Designing a minibinder against the regulator YhcF

How can a small protein cover greasy side chains while satisfying the polar groups scattered among them? This site on YhcF, a GntR-family DNA-binding transcriptional regulator from the Terrabacteria group, mixes hydrocarbon surface with amides, carboxylates and exposed backbone, which need new hydrogen-bond partners once water is displaced.

Target sequence: MKVIFDDKQPIFQQVAEVIEDDILNGVYNEGDQIISVSQFSKTSQINPATITKGIALLVNEGILYKKRGMGMYVHEGAKKKIMIKRRDRFYNELVQNLLDEAEKLKLNLNEVIEMIKQKKKELGYDEDNS

Starting binder: GLREMERLVKEYKIEYGLSLEYEKGKLRVAMFMKFPNGKLHHFALNVPADISEEELDRVISAKLRQIIRIAQQ

Structure prediction before any mutation:
Amino acid sequence: MKVIFDDKQPIFQQVAEVIEDDILNGVYNEGDQIISVSQFSKTSQINPATITKGIALLVNEGILYKKRGMGMYVHEGAKKKIMIKRRDRFYNELVQNLLDEAEKLKLNLNEVIEMIKQKKKELGYDEDNS
Amino acid sequence: GLREMERLVKEYKIEYGLSLEYEKGKLRVAMFMKFPNGKLHHFALNVPADISEEELDRVISAKLRQIIRIAQQ
């Protein structure tokens, strides 16, 4: 199939996020061999160089490791590392950007909180019902 | 061929790519999926190289059902 990514961030970063998502969701466990660059490219029609760059990012971060002649594997502790990284990015980038835009629009904290609650309800993110 | 897998992707309107590669007595199965809500999932796994089409269909379909549950939350 032909995969079309969001144009707001680099494609190689979105490739890395797809791999991370399936580690977080339990599709891959620690020590599992992940999809090869070749098969990823064939199944998604993404350029192999872009996939290689996304995988290299995860190797450099200690989420994946290369086993010589065997391919790429999920590193011990990968799930925790992904969660920490995404929480830090959420706080430093997404929350920061939210507050910066709120300041420009003269929205106080309570107004922002009510907008979040309304949007959560609209999207059906009522997951407190676990 | 892969009748149950094809039924599932049609039922849930999943866009997908499938790759089968032989490697020293095993078959490496890889699937990439896009769900109607735009969520992407993938998997890769090994099966015996001499697996029947019927058993391959069952293995892929079992994994696909797991991912369908994940995609629905």

All structures and binding outcomes here are computed, not measured. The starting binder lays three strands across target M1, V18, D22, I35 and Q39, while a helix meets target N25 and V27. Residues belong to the binder unless marked as the target's.

Design 1. What is the expected effect of K24N, R28L and H42T on binding? Prediction: enhanced binding, and the edits are carried forward. On strand 3, the smaller T42 keeps hydrogen bonds to target D22 and Y28 and gains contact with target F40, though it leaves target V18 and I19. On strand 2, L28 gives up arginine's bonds to the target backbone, while loop residue 24 makes no lasting contact either way. Threonine may suit this partly polar spot, but its contribution is not isolated.

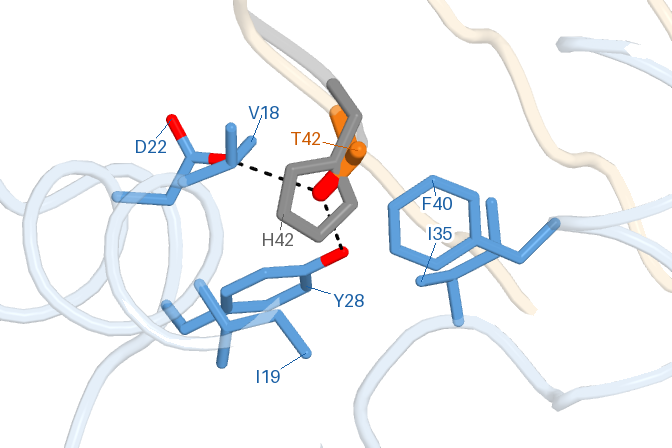
H42T, with the old side chain gray, the new one orange, and target residues including D22, Y28 and F40 blue. These views use one predicted model apiece and draw its polar contacts as dashes; a bond that most other predictions lack is treated as absent in the text.

Design 2. Would A30Q and L40W strengthen the binder's grip? Prediction: no, they weaken it greatly. Q30 on strand 2 adds hydrogen bonds to target S36, and W40 on strand 3 reaches beyond target V18 to Q14, V15 and F40. However, S19 loses its backbone bond to target Q39, suggesting that the added bulk displaces strand 1.

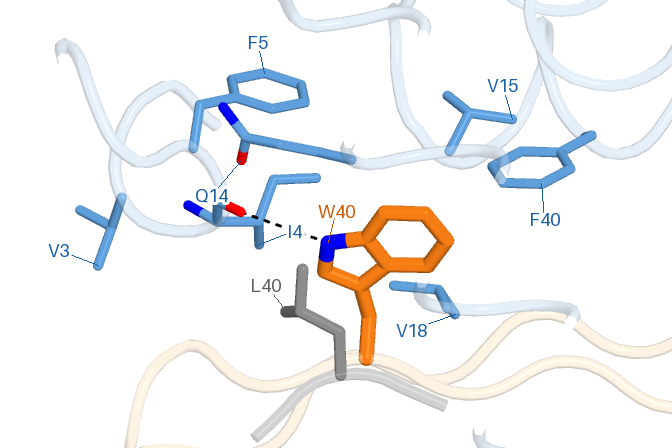
L40W with target Q14, V15, V18 and F40.

Design 3. Rank S19D, E23Q and F32L together against the best design so far: which binds more strongly? Prediction: the variant appears stronger and becomes the best design so far. On strand 1, D19 preserves serine's bonds to target Q39, and Q23 bonds to target Q33 and the target M70 backbone, where glutamate had no stable partner. On strand 2, L32 retains target M1, T43 and S44 but leaves target V3 and F40. No single edit can be credited.

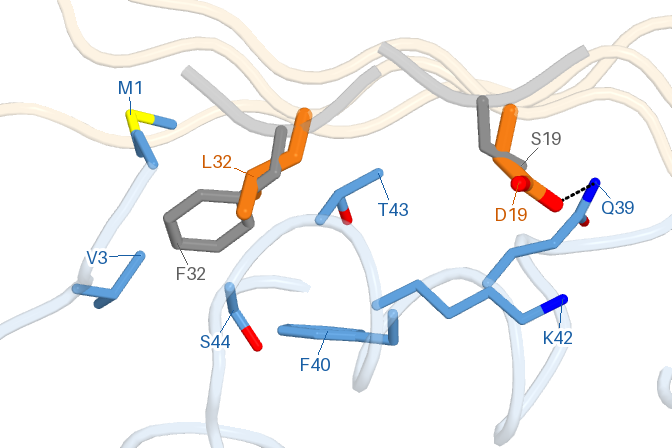
F32L and S19D with target M1, Q39, T43 and S44.

Design 4. Do E21T, L28W and K34Y weaken or strengthen the grip? Prediction: they weaken it severely. No reliable complex emerges, so the new contacts are unknown. Replacing E21 on strand 1 may cost its hydrogen bond to target S36, while rings on strand 2 may crowd target Q33, Q39 or M1.

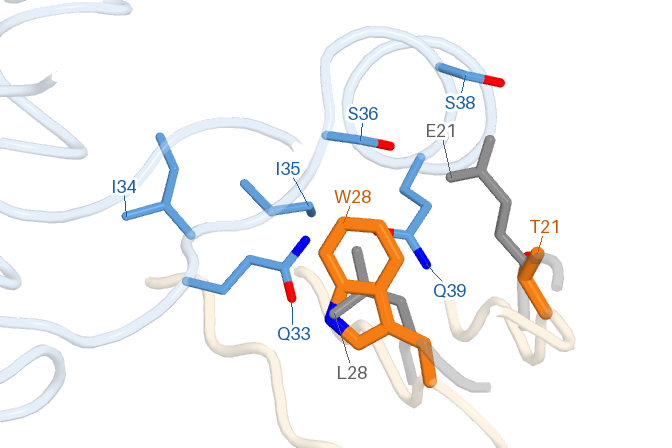
L28W and E21T with target Q33, S36 and Q39.

Design 5. How are E21N and A30Y expected to affect binding? Prediction: they diminish it greatly. The binder cannot be placed with confidence. A30 normally sits against target I35 and Q39, where tyrosine plausibly lacks room, although losing E21 may also matter.

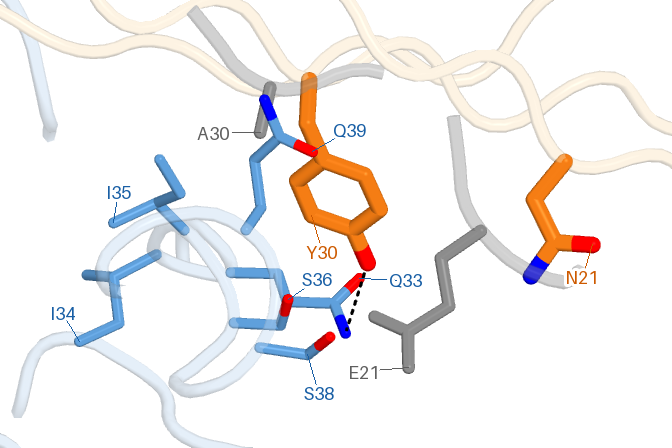
A30Y and E21N with target I35, S36 and Q39.

Design 6. Would Q23K, K39S and N46T tighten the hold on the target? Prediction: no, binding stays roughly where it was, and the edits are not kept. Q23's hydrogen bonds disappear, as do two links from strand 3: K39's salt bridge with target D21 and N46's bond to target Q33. These polar contacts seem dispensable, perhaps because water replaces them or a regained bond from T42 to target D22 compensates.

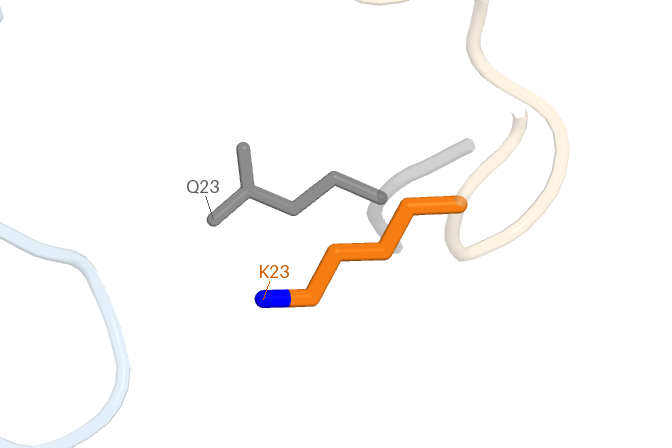
Q23K, with the old binder laid onto the new pose and no target residue near enough to draw.

Design 7. Which binds more strongly, the variant with L32F, M33L and I67V or the best design so far? Prediction: neither, so design 3 stays. F32 recovers target V3 and F40, residue 33 still only grazes target M1, and V67 on helix 2 keeps isoleucine's contact with target V27. These hydrophobic swaps appear to be tolerated.

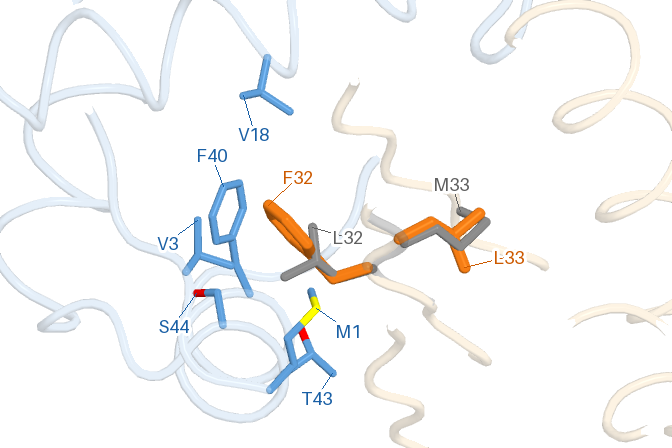
L32F and M33L with target M1, V3 and F40.

Design 8. Do Y16R and L32Y loosen or tighten the grip? Prediction: they loosen it. R16 on strand 1 loses tyrosine's faint contact with target M1. Y32 gains target F40, but both it and K34 leave target M1. Since phenylalanine is tolerated at 32, the added hydroxyl may be at fault, or else Y16R.

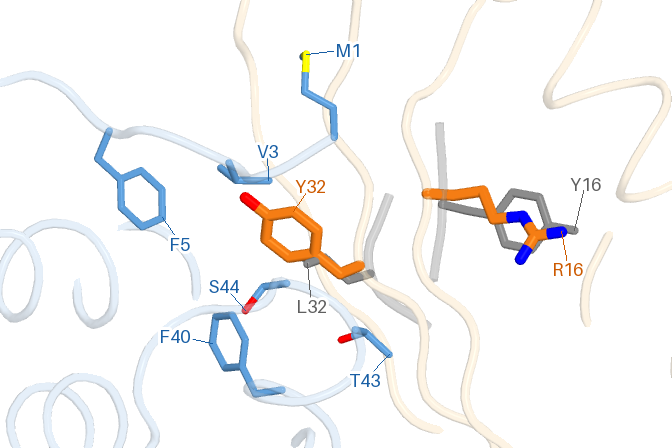
L32Y and Y16R with target M1, F40, T43 and S44.

Design 9. What effect on binding is expected from D19F, Q23E and L28R? Prediction: a large decrease. F19 lies against target Q39 and K42, E23 loses glutamine's partners, and R28 bonds to target Q33 and I34. Positions 19 and 28 both lose their backbone bonds to target Q39, a likely anchor that the new contacts apparently cannot replace.

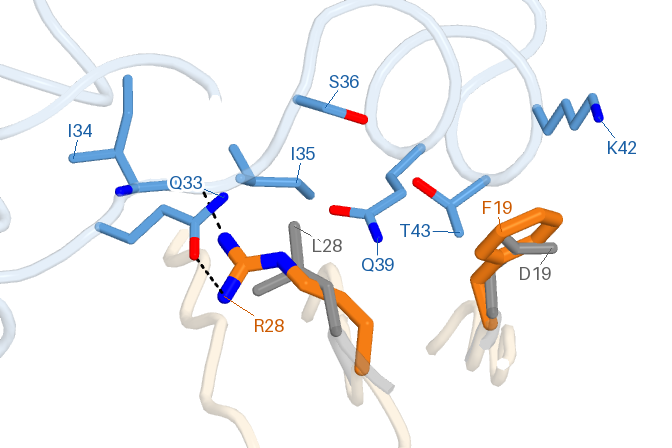
L28R and D19F with target Q33, I34, Q39 and K42.

Design 10. Would L18F, H41Y and T42Y strengthen the grip? Prediction: no, they weaken it sharply, leaving no trustworthy bound structure. L18 on strand 1 only brushes target T43, whereas H41 and T42 both bond to target D22. Adjacent tyrosines may be too bulky for that polar cluster.

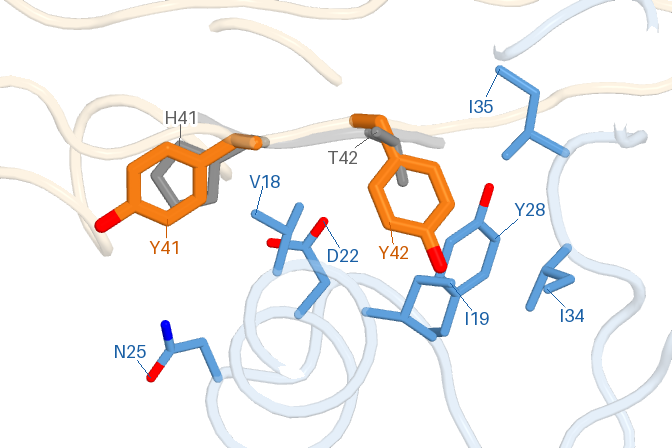
T42Y and H41Y with target D22, Y28 and I35.

Design 11. How does the variant with L18F, E21S and K63A rank against the best design so far? Prediction: the best design so far binds more strongly. Residue 18 remains marginal, but the short S21 loses the bond to target S36, and A63 on helix 2 loses lysine's packing and hydrogen bond with target V27. D19's backbone bond to target Q39 also goes. Any of these losses could contribute.

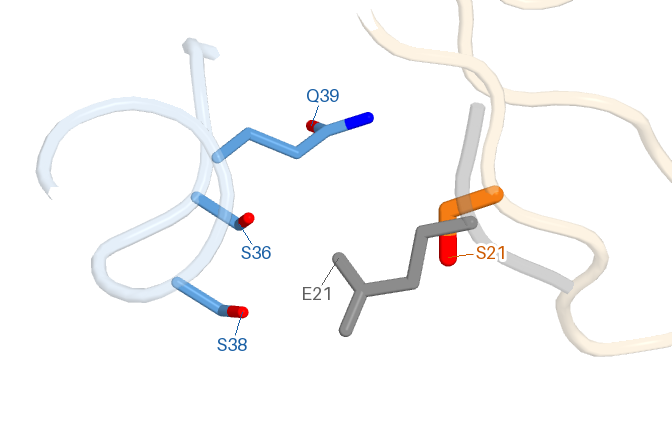
E21S with target S36, S38 and Q39.

Design 12. Is the grip weaker or stronger with K34F, K39Y and F43I? Prediction: far weaker. The edits replace a lysine resting on target M1, another paired with target D21, and a strand 3 phenylalanine that hardly meets the target. Without a dependable model of the complex, the cause is unresolved.

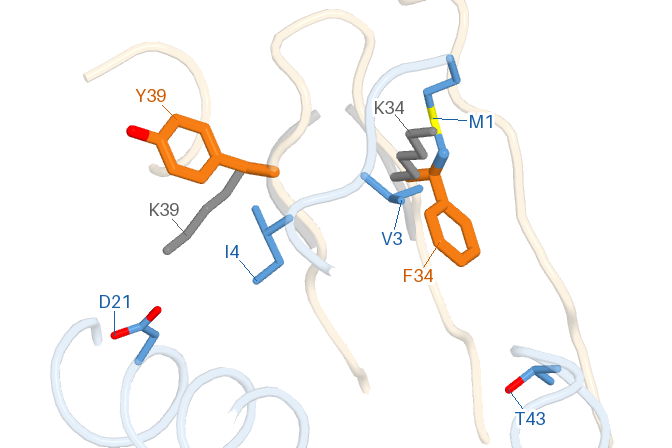
K34F and K39Y with target M1, V3 and D21.

Design 13. What should K34I and I70Y do to binding? Prediction: essentially nothing, and they are not kept. I34 adds target V3 to the existing contact with target M1, while Y70 on helix 2 rests on target N25 as isoleucine does. Extra hydrophobic contact here brings no evident gain.

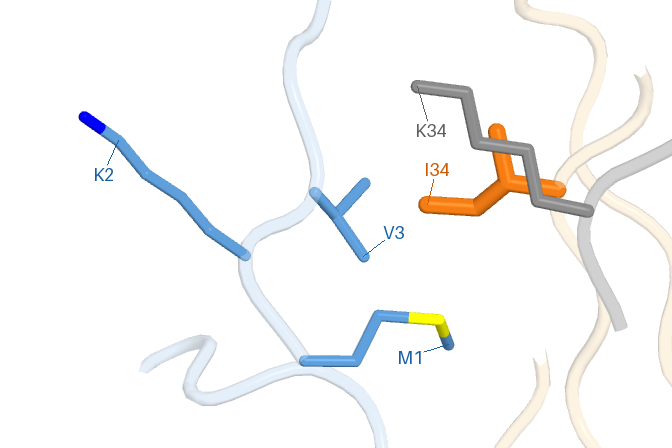
K34I with target M1, K2 and V3.

Design 14. Would A30V, A44L and I70L improve the hold? Prediction: no, they weaken it greatly. V30 and L70 keep their predecessors' partners, but L44 on strand 3 only skims the surface where alanine sits against target I34. D19 loses all contact with target Q39, suggesting that larger residues at 30 or 44 prop the sheet away.

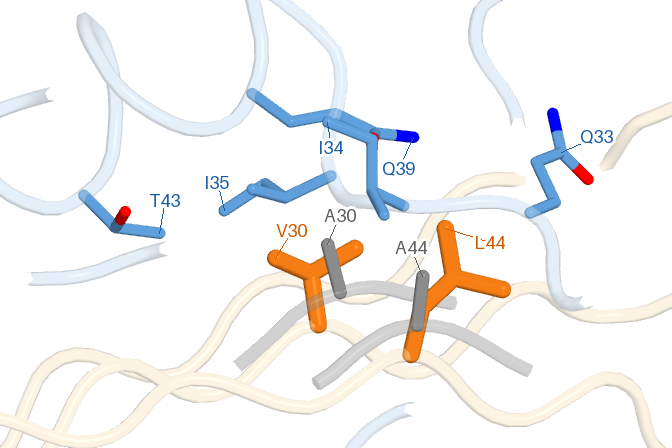
A44L and A30V with target I34, I35 and Q39.

Design 15. Which binds more strongly, the best design so far or its variant with G17P, D19E and L32Y? Prediction: the best design so far, by a wide margin. P17 gains packing against target T43, but proline may distort strand 1. The longer E19 keeps the backbone bond to target Q39 while losing the side-chain one, and Y32 again leaves target M1.

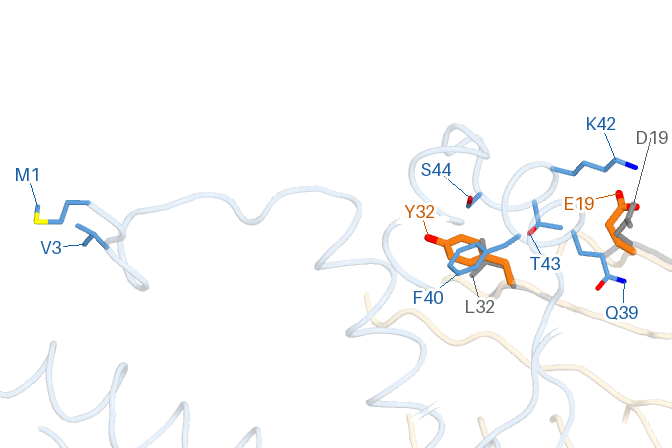
L32Y and D19E with target M1, Q39, F40 and T43.

Design 16. Do E21F, L32H and K63L weaken or strengthen binding? Prediction: they weaken it drastically, and no credible binding arrangement is found. F21 and L63 cannot supply the old side-chain hydrogen bonds to target S36 and V27, and histidine may be too polar beside target M1.

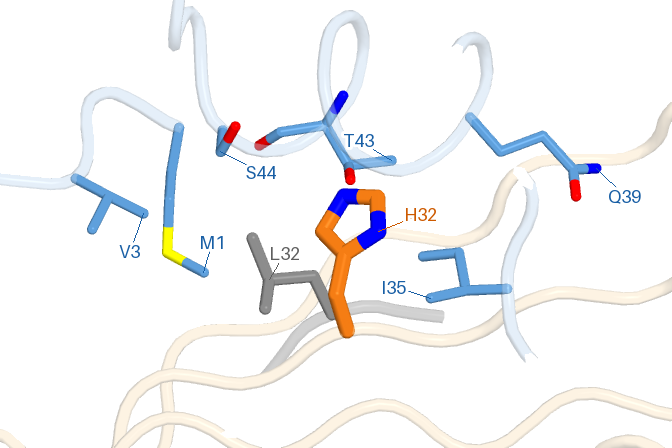
L32H, with the variant laid onto the earlier design's pose, near target M1, T43 and S44.

Design 17. What is the expected effect of K34E and I67M? Prediction: much diminished binding. E34 still touches target M1 and M67 still touches target V27, so the contacts do not explain the drop. Charge reversal against an acidic target is one possibility.

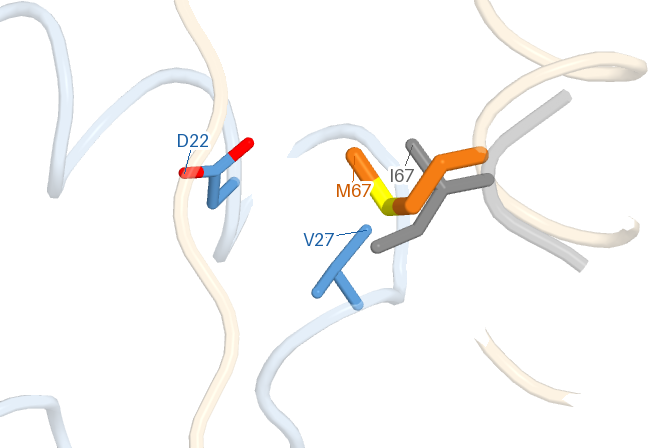
I67M with target D22 and V27.

Design 18. Would Q23K, T42V and K63I give a firmer grip? Prediction: no, a far weaker one. V42 makes backbone bonds to target D22 and Y28, but lacks threonine's hydroxyl and leaves target F40. I63 loses target V27, and K23 has no steady partner. Since Q23K is tolerated in design 6, the other edits are likelier causes.

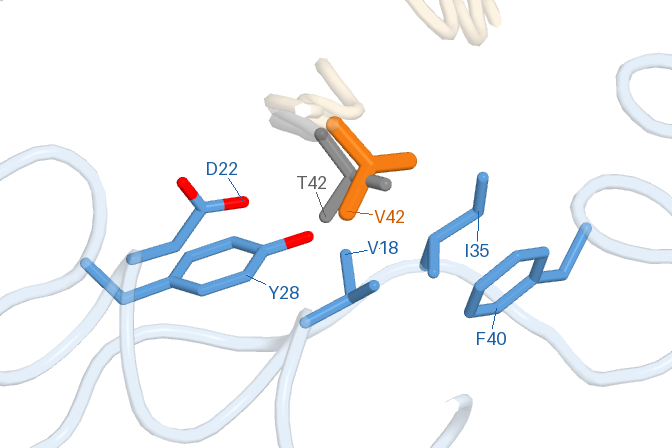
T42V with target D22, Y28, I35 and F40.

Design 19. Rank the variant with M33L and N46K against the best design so far: which binds more strongly? Prediction: the variant appears stronger, and both edits are kept. Residue 33 still grazes target M1, while K46 trades a hydrogen bond to target Q33 for glancing contact with target Q33, M70 and Y73. These contacts do not explain the gain. M33L also occurs in the neutral design 7, hinting that lysine's charge helps, but N46K is never tested alone.

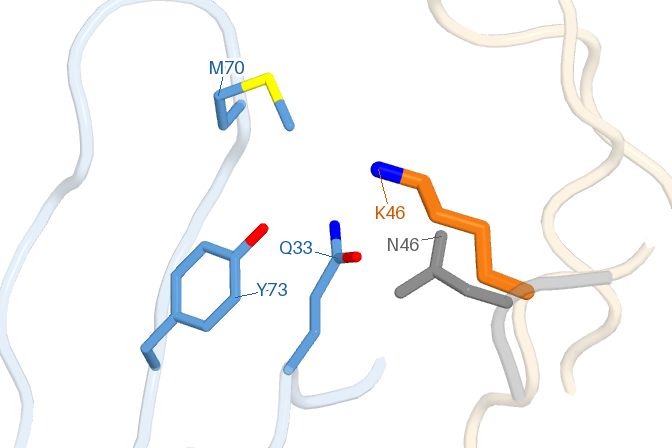
N46K with target Q33, M70 and Y73.

Design 19 is the best overall, with a confidently modelled interface and predicted binding far stronger than at the start. It carries S19D, E23Q, K24N, R28L, F32L, M33L, H42T and N46K.

Final binder: GLREMERLVKEYKIEYGLDLEYQNGKLLVAMLLKFPNGKLHTFALKVPADISEEELDRVISAKLRQIIRIAQQ

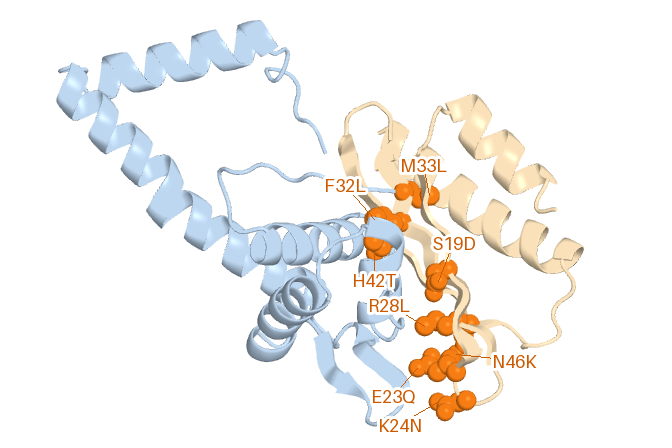
The final complex, with the target pale blue, the binder pale orange and side chains that differ from the start as orange spheres.

What does this target want from a binder? Because every design combines edits, preferences at single positions are inferences. The predictions favor a close-lying sheet, with backbone hydrogen bonds from positions 19 and 28 to target Q39 and from 42 to target D22 and Y28. They favor a short polar residue at 19, leucine at 28, threonine at 42, and alanines at 30 and 44, where space appears tight. Glutamate at 21 and lysine at 63 reach target S36 and V27 respectively, and every design replacing either fares worse. Hydrophobic cover comes from leucine or phenylalanine at 32, leucine at 40, and isoleucine or valine at 67. Lysine at 46 may help, while the polar contacts at 23 and 39 seem optional.

The predictions disfavor added bulk at 30, 40 and 44, tyrosine or histidine at 32, tyrosine or valine at 42, and possibly negative charge at 34. Above all, they disfavor gaining side-chain contacts at the cost of the backbone bonds to target Q39.